Client: The target is an RNase H from an unclassified Butyrivibrio, possibly one domain of a longer protein. The binder is a nanobody. These are the starting sequences, and residues are numbered sequentially along each chain, not by an antibody scheme.
Target: MDNIDLYIHTSIKGVNPTTGKHIYVLEFKSDKGPVTLTGGPKDIEEATSYLAELRAINEALGRLKKTCSINIHIQNRILASALQNKWFAAWKSSGYKNSKGEDVAHKEEWETFNELLKDNTIKTVVCDRHSYSSWMENECGA
Starting design: QVQLQESGGGLVQPGGSLRLSCAASGTIDNIRLLGWYRQAPGKERELVASILNGGTARYAESVEGRFTISRDNVKNTLYLQMNSLKPEDTAMYYCRDLVGGSWGQGTQVTVSS

The two are predicted to dock like this:
Amino acid sequence: MDNIDLYIHTSIKGVNPTTGKHIYVLEFKSDKGPVTLTGGPKDIEEATSYLAELRAINEALGRLKKTCSINIHIQNRILASALQNKWFAAWKSSGYKNSKGEDVAHKEEWETFNELLKDNTIKTVVCDRHSYSSWMENECGA
Amino acid sequence: QVQLQESGGGLVQPGGSLRLSCAASGTIDNIRLLGWYRQAPGKERELVASILNGGTARYAESVEGRFTISRDNVKNTLYLQMNSLKPEDTAMYYCRDLVGGSWGQGTQVTVSS
Repeated sequence: MDNIDLYIHTSIKGVNPTTGKHIYVLEFKSDKGPVTLTGGPKDIEEATSYLAELRAINEALGRLKKTCSINIHIQNRILASALQNKWFAAWKSSGYKNSKGEDVAHKEEWETFNELLKDNTIKTVVCDRHSYSSWMENECGA
Repeated sequence: QVQLQESGGGLVQPGGSLRLSCAASGTIDNIRLLGWYRQAPGKERELVASILNGGTARYAESVEGRFTISRDNVKNTLYLQMNSLKPEDTAMYYCRDLVGGSWGQGTQVTVSS
């Protein structure tokens, strides 16, 4: 199973919905050095950083053709908690309902995530900066 | 955005079959994950089946073994073959591009004696 790194960035900061961009890099290790696939910058409206990062993850997962072990590098700590604690699996089992019987936030994006994940494994890395941060900020304009 | 349009719904007796189609306005070869949803009266919309571009399919437990999802990238069409239909399969059926977020307008399936 290939071990890959997924780096996420969004120009959207904070929790208030706004317009911005998201971008990702998938990095594959090879005998000839790292190979990358990029996506974005892509416009997104009425989004928090949580939503922007989750949608970028879904777009990146859709690029995978093989089962992989994926290290996901993101900044949003609430999203990281959902990934690290595997709340997406519990939500799938409960029909994407919270304890009040209401749809969990971003149910449709989490449903898509669960359908894309399949047999892939993930590990979440929360980081403020990584090797691609400066490039991604420049591509997104922030 | 890809536009999606469903067809093939109708009235059918229990135990019968229907084949739903979802035509896309452009090539679906680039659409990574397509799916069928349904919404029964008084119930919430649920994912019934999904299919990746490479052909791997998944099904809700309630329809596994009876429904088959498929895609034809040459015809740019998503299909749902529904066999052994039951009254509880009565719903409006929608196709969806799950990554892009686009929905069809729906086609009604009614299973009644």
What is this target, and where does the binder sit?

Consultant: RNase H enzymes cut the RNA strand of RNA–DNA hybrids. The site combines two helical stretches, Asn58 to Arg63 and Lys107 to Leu116, with loop residues Leu64, Lys65, Lys97, Asp103 and Lys118. It is a charged surface: Glu108, Glu111 and Glu115 supply acid, the lysines and Arg63 supply base, and Leu116 offers a greasy spot. Every structure and every binding effect discussed here is computed; none has been measured in a laboratory.

Client: What does the starting nanobody, our first parent, place there?

Consultant: In CDR1, Arg32 hydrogen-bonds to the backbone of target Gly62 but lies close to Arg63, a like charge, while Leu33 packs on Glu115 and Leu116. In CDR2, Ser50 hydrogen-bonds to Glu115, and Leu52, Thr56 and Arg58 lie against Lys118. In CDR3, Arg96 forms a salt bridge with Glu108, Leu98 packs on Thr112 and Val99 touches Glu59 and Leu116. The framework adds Tyr37 on Glu111, Leu47 on Glu111 and Glu115, and Glu44 paired with Lys97.

Client: The first candidate carries Leu33Ile/Arg58Glu. How does it do?

Consultant: It ranks worse in the prediction, so the parent stays. Leu33 packs on Glu115 and Leu116; Arg58 packs on Lys118, with Lys92 also near. The new side chains can't be placed reliably. On charge alone, Glu58 might seem welcome beside two lysines, so the contacts don't explain the result, and the two mutations can't be separated.

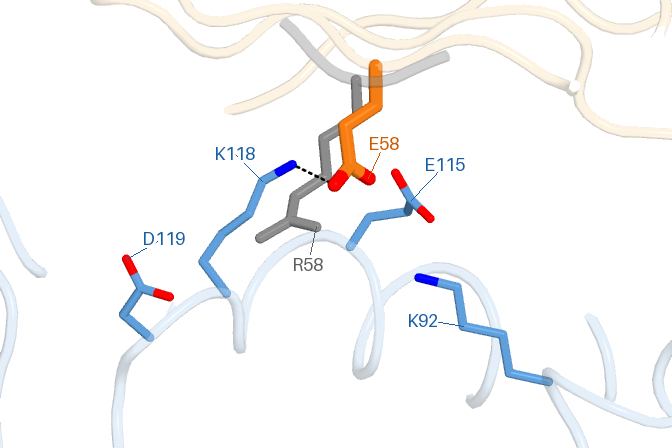
Binder mutation Arg58Glu, old side chain gray and new one orange, with target residues including Lys92, Glu115 and Lys118 in blue. Only one of the repeated predictions is pictured each time, with dashes for its possible hydrogen bonds; the text counts only contacts that most of the models share.

Client: Next, Ser50Asn on the same parent?

Consultant: A predicted loss, and the parent is unchanged. Ser50, in CDR2, hydrogen-bonds to Glu115. Asn is also polar, but it is larger, and the model gives it no dependable position. Perhaps the space beside Glu115 suits a small side chain better.

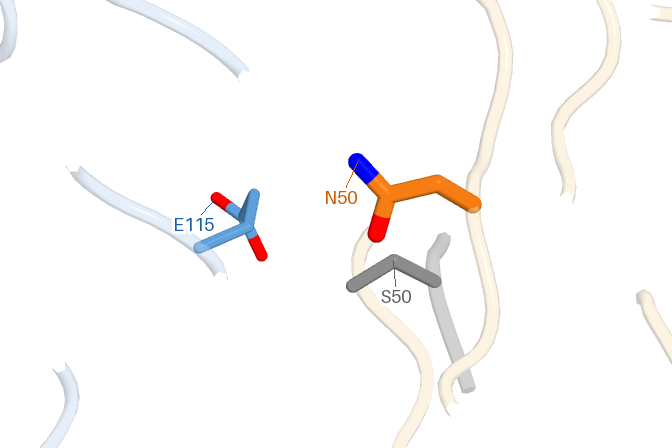
Binder mutation Ser50Asn beside target residue Glu115.

Client: And Leu98Thr, in CDR3?

Consultant: This one is expected to hurt binding, and it is not carried forward. Leu98 packs on Thr112, and its backbone hydrogen-bonds to the same residue. Thr98 has no trustworthy modelled placement. A likely reason is that Thr is shorter and more polar, leaving less greasy surface to pack.

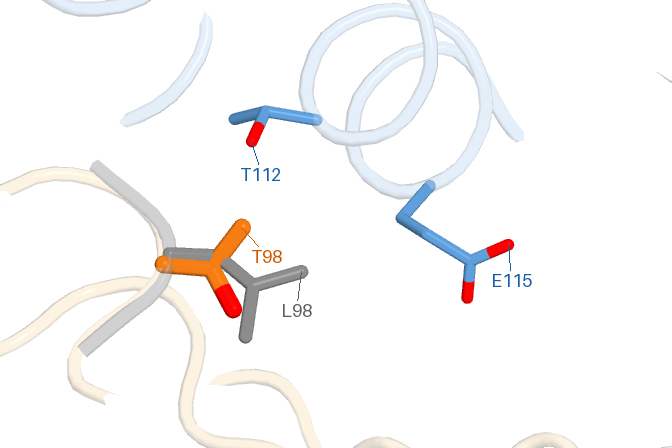
Binder mutation Leu98Thr, laid onto the earlier design's pose, near target residues Thr112 and Glu115.

Client: What about three together, Arg58Val/Arg96Lys/Val99Asn?

Consultant: The candidate comes out behind in the prediction, and the parent holds. Before the change, Arg58 packs on Lys118, Arg96 pairs with Glu108, and Val99 packs on Glu59 and Leu116. None of the replacements settles into a position worth interpreting. Polar Asn99 may suit Leu116 poorly, but no single mutation can be blamed.

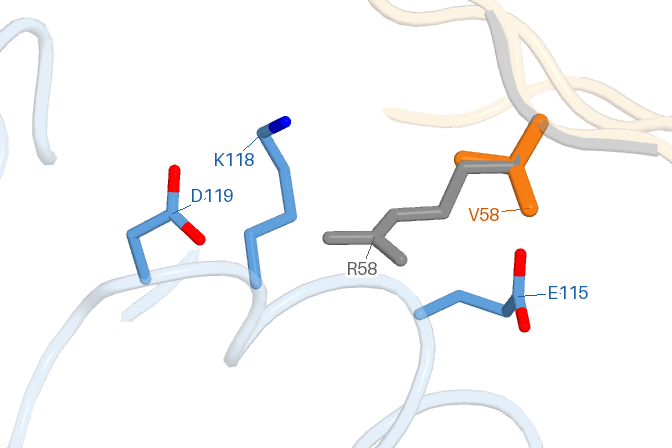
Binder mutation Arg58Val, laid onto the earlier design's pose, near target residues Glu115, Lys118 and Asp119.

Client: Now Asn30Ser/Leu98Met?

Consultant: A large predicted gain, and the pair becomes the new parent. Residue 30, in CDR1, has no steady target contact before or after. Met98 keeps the backbone hydrogen bond to Thr112 and the packing there, and adds packing on Glu115. Met's long, flexible side chain plausibly helps it reach both, though Asn30Ser is not tested separately.

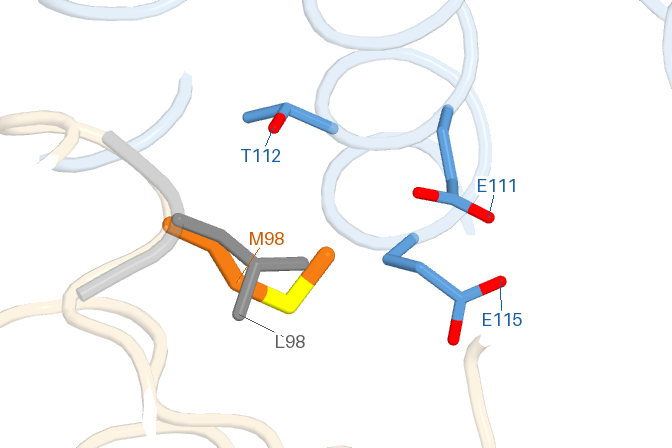
Binder mutation Leu98Met with target residues Glu111, Thr112 and Glu115.

Client: On that parent, Arg32Ser/Arg96Lys?

Consultant: It ranks better in the prediction, and both mutations are kept. Ser32 still hydrogen-bonds to the backbone of Gly62 but no longer reaches Arg63. Lys96 keeps the salt bridge with Glu108, with less packing. Removing a positive charge from beside Arg63 may be what helps, but the two effects are not isolated.

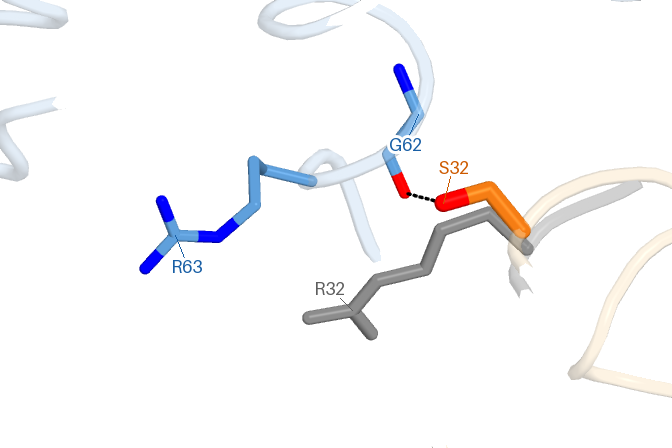
Binder mutation Arg32Ser near target residues Gly62 and Arg63.

Client: Then Arg58Tyr alone?

Consultant: This is predicted to diminish binding greatly, so the parent remains. In this parent, Arg58 packs on Lys118 and hydrogen-bonds to the backbone of Asn114. Tyr58 finds no steady partner, and the whole binder shifts: Leu33 loses Thr112 and Glu115, and Glu44 loses its salt bridge with Lys97. The bulky ring probably doesn't fit here in this pose.

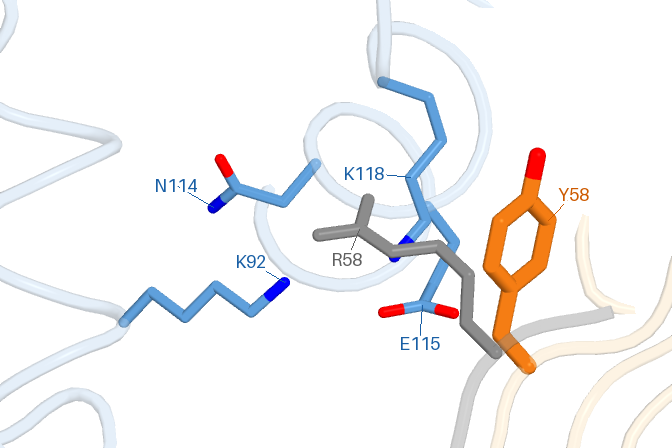
Binder mutation Arg58Tyr near target residues Lys92, Asn114, Glu115 and Lys118.

Client: How about Leu52His, in CDR2?

Consultant: It comes out ahead in the prediction and becomes the parent. Yet the contacts look thinner: Leu52 packs on Lys118, whereas His52 only grazes Leu116 and Lys118. Leu33 also loses Glu115, and Thr56 loses Lys118. The contacts don't account for this gain.

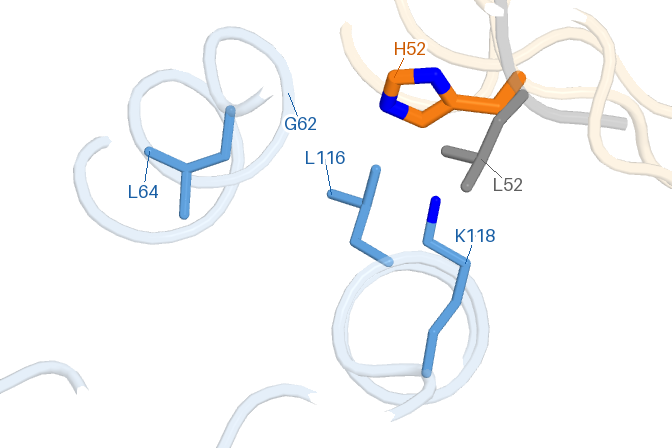
Binder mutation Leu52His near target residues Gly62, Leu64, Leu116 and Lys118.

Client: Suppose we try Ser32Arg/Met98Leu, restoring two starting residues?

Consultant: The prediction puts this far behind, and the parent keeps Ser32 and Met98. Arg32 still packs on Gly62, but the hydrogen bond to its backbone goes and the like charge near Arg63 returns. Leu98 shows the same contacts with Thr112 and Glu115 as Met98 did. The renewed charge clash is a plausible contributor, but the pair can't be untangled.

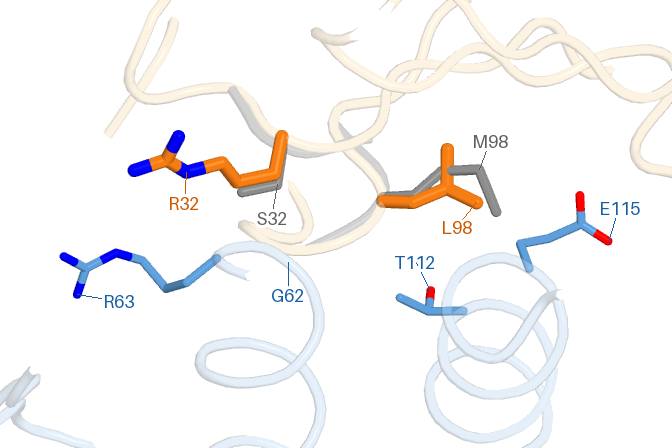
Binder mutations Ser32Arg and Met98Leu near target residues Gly62, Arg63, Thr112 and Glu115.

Client: And Leu33Tyr/His52Thr?

Consultant: It ranks far worse in the prediction, and neither mutation is kept. Tyr33 packs on Thr112, Glu115 and Leu116, more than Leu33's single contact with Leu116, and Thr52 packs on Gly62. But the binder shifts, Ser32 trades Gly62 for Glu59, and Tyr37 loses both its hydrogen bond to Glu111 and its packing there. Tyr33's extra bulk may force the move.

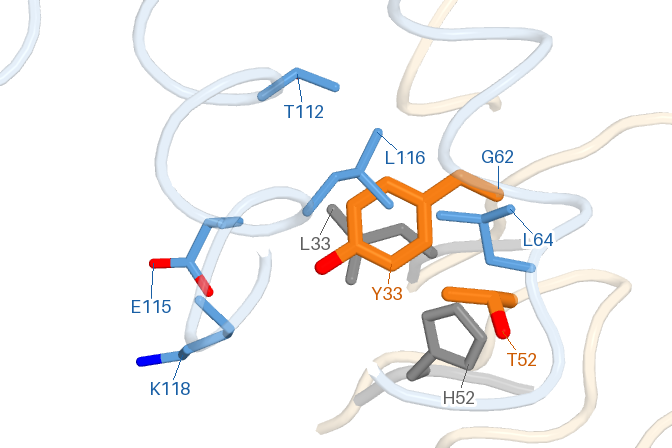
Binder mutations Leu33Tyr and His52Thr near target residues Gly62, Thr112, Glu115, Leu116 and Lys118.

Client: What does Val99Leu do, in CDR3?

Consultant: It is expected to hurt, and Val99 stays in the parent. Val99 packs only on Glu59 here, while Leu99 spreads over Asn58, Glu59, Thr112 and Leu116, and Leu33 regains Glu115. By contact alone it should look better, so the cause is unclear. More touching is not the same as a better predicted fit.

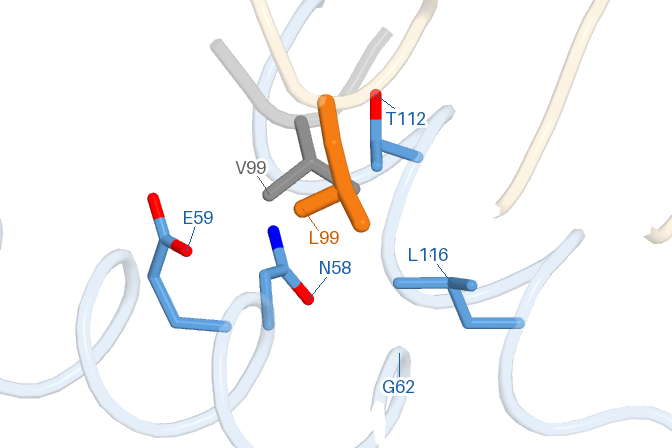
Binder mutation Val99Leu near target residues Asn58, Glu59, Thr112 and Leu116.

Client: Leu33Gln/Lys96Pro next?

Consultant: A large predicted loss; the parent is unaltered. Leu33 packs on Leu116 and Lys96 pairs with Glu108, but neither replacement has a position clear enough to read. Gln is polar where the neighbor is greasy, and Pro has no charge to offer Glu108, so either could contribute.

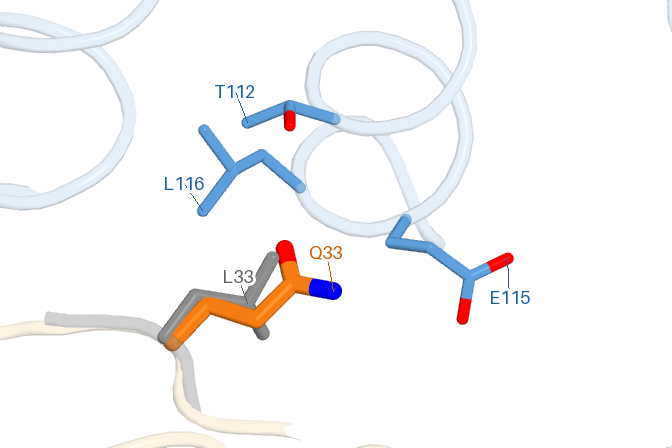
Binder mutation Leu33Gln, laid onto the earlier design's pose, near target residues Thr112, Glu115 and Leu116.

Client: And His52Phe/Met98Leu?

Consultant: That candidate falls far behind in the prediction, leaving the parent in place. Phe52 packs properly on Leu116 and Lys118, where His52 only brushes them. Leu98 keeps Thr112 but loses the packing on Glu115. That lost reach may matter, though the pair doesn't show which mutation costs more.

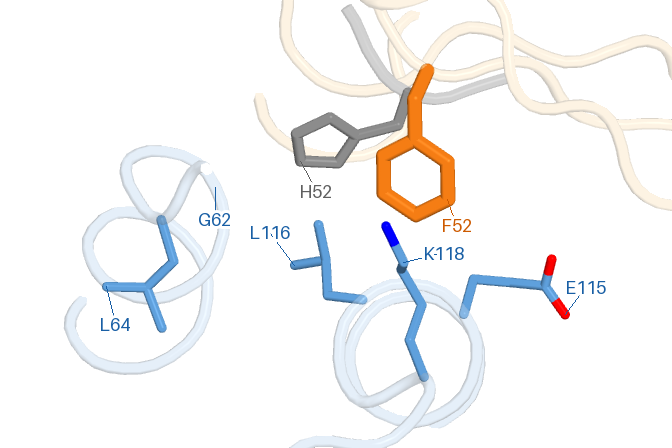
Binder mutation His52Phe near target residues Gly62, Leu64, Glu115, Leu116 and Lys118.

Client: Consider Asn53Ser/Arg58Glu.

Consultant: Binding is predicted to weaken greatly, and the parent is retained. Asn53 makes only slight contact with Lys65, while Arg58 now forms a salt bridge with Glu115. The modelled positions of Ser53 and Glu58 are too uncertain to interpret. Glu58 would probably set a like charge near Glu115, but the mutations come together.

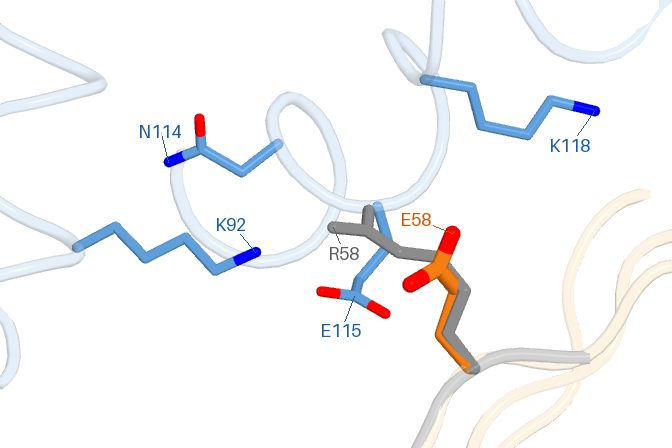
Binder mutation Arg58Glu, laid onto the earlier design's pose, near target residues Lys92, Asn114, Glu115 and Lys118.

Client: Now three at once, Ser32Tyr/Asn53Tyr/Arg58Leu?

Consultant: The prediction ranks this better, and all three enter the parent. Tyr32 gives up Ser32's hydrogen bond but packs on Gly62 and Arg63. Tyr53 packs on Arg63 and Lys65 and hydrogen-bonds to the backbone of Arg63. Leu58 swaps a salt bridge with Glu115 for packing on Glu115 and Lys118. His52 now hydrogen-bonds to the backbone of Gly62. Aromatic rings often sit well against long basic side chains, which may help, but the credit is shared.

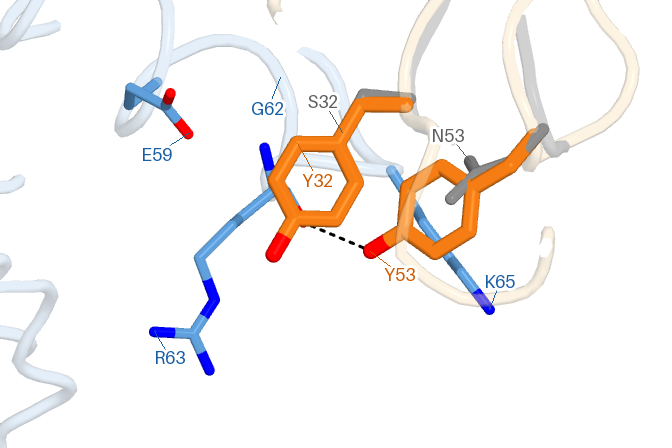
Binder mutations Ser32Tyr and Asn53Tyr near target residues Glu59, Gly62, Arg63 and Lys65.

Client: And Leu33Ala on this parent?

Consultant: It is predicted to hurt badly, and the parent keeps Leu33. Leu33 packs on Leu116, while Ala33 has no well-defined placement. Ala is probably too small to fill the same greasy contact, and here no other mutation clouds the comparison.

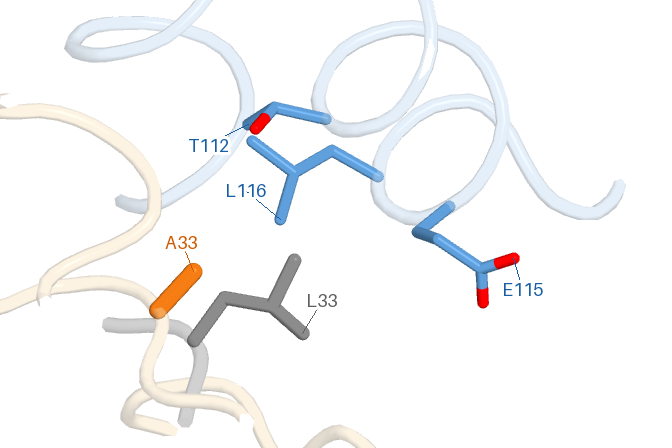
Binder mutation Leu33Ala near target residues Thr112, Glu115 and Leu116.

Client: So which design finishes as the overall best?

Consultant: The parent with Tyr32, Tyr53 and Leu58, which also carries Ser30, His52, Lys96 and Met98. It ranks far better than the starting design in the prediction, and its modelled interface is confident.
Final design: QVQLQESGGGLVQPGGSLRLSCAASGTIDSIYLLGWYRQAPGKERELVASIHYGGTALYAESVEGRFTISRDNVKNTLYLQMNSLKPEDTAMYYCKDMVGGSWGQGTQVTVSS

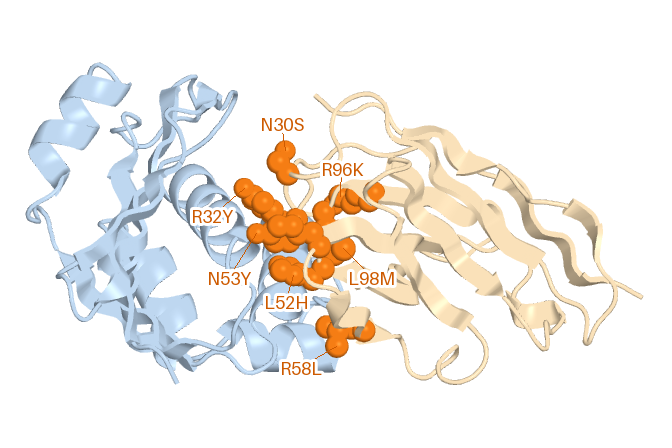
The whole final complex, target pale blue and binder pale orange, with the side chains that differ from the start as orange spheres.

Client: What does this target want from a binder?

Consultant: The predictions favor a greasy center with matched charges around it. Position 33 wants Leu, facing Leu116: Ala alone ranks far worse, and Ile, Tyr and Gln each sit in losing combinations. Position 98 favors Met, which packs on Thr112 and Glu115; Thr ranks worse alone, and both returns to Leu lose, though always with a partner mutation.

Near Arg63 and Lys65, the predictions favor Tyr at 32 and 53 and disfavor Arg at 32, with the doubt that comes from grouped mutations. Position 96 suits a basic side chain facing Glu108. Small Ser50 is worth keeping beside Glu115, and so is Val99, since Leu ranks worse despite touching more.

Position 58 depends on its surroundings. Leu appears in a winning trio, Tyr loses heavily alone, and Glu and Val appear only in losing groups. His52 is favored over Leu for reasons the contacts don't show. Tyr37, Glu44 and Leu47 also hold the acidic and basic edges in the model, but no mutation tests them.

The predictions also advise against like charges near Arg63, bulk that shifts the binder, and judging a mutation by its number of contacts.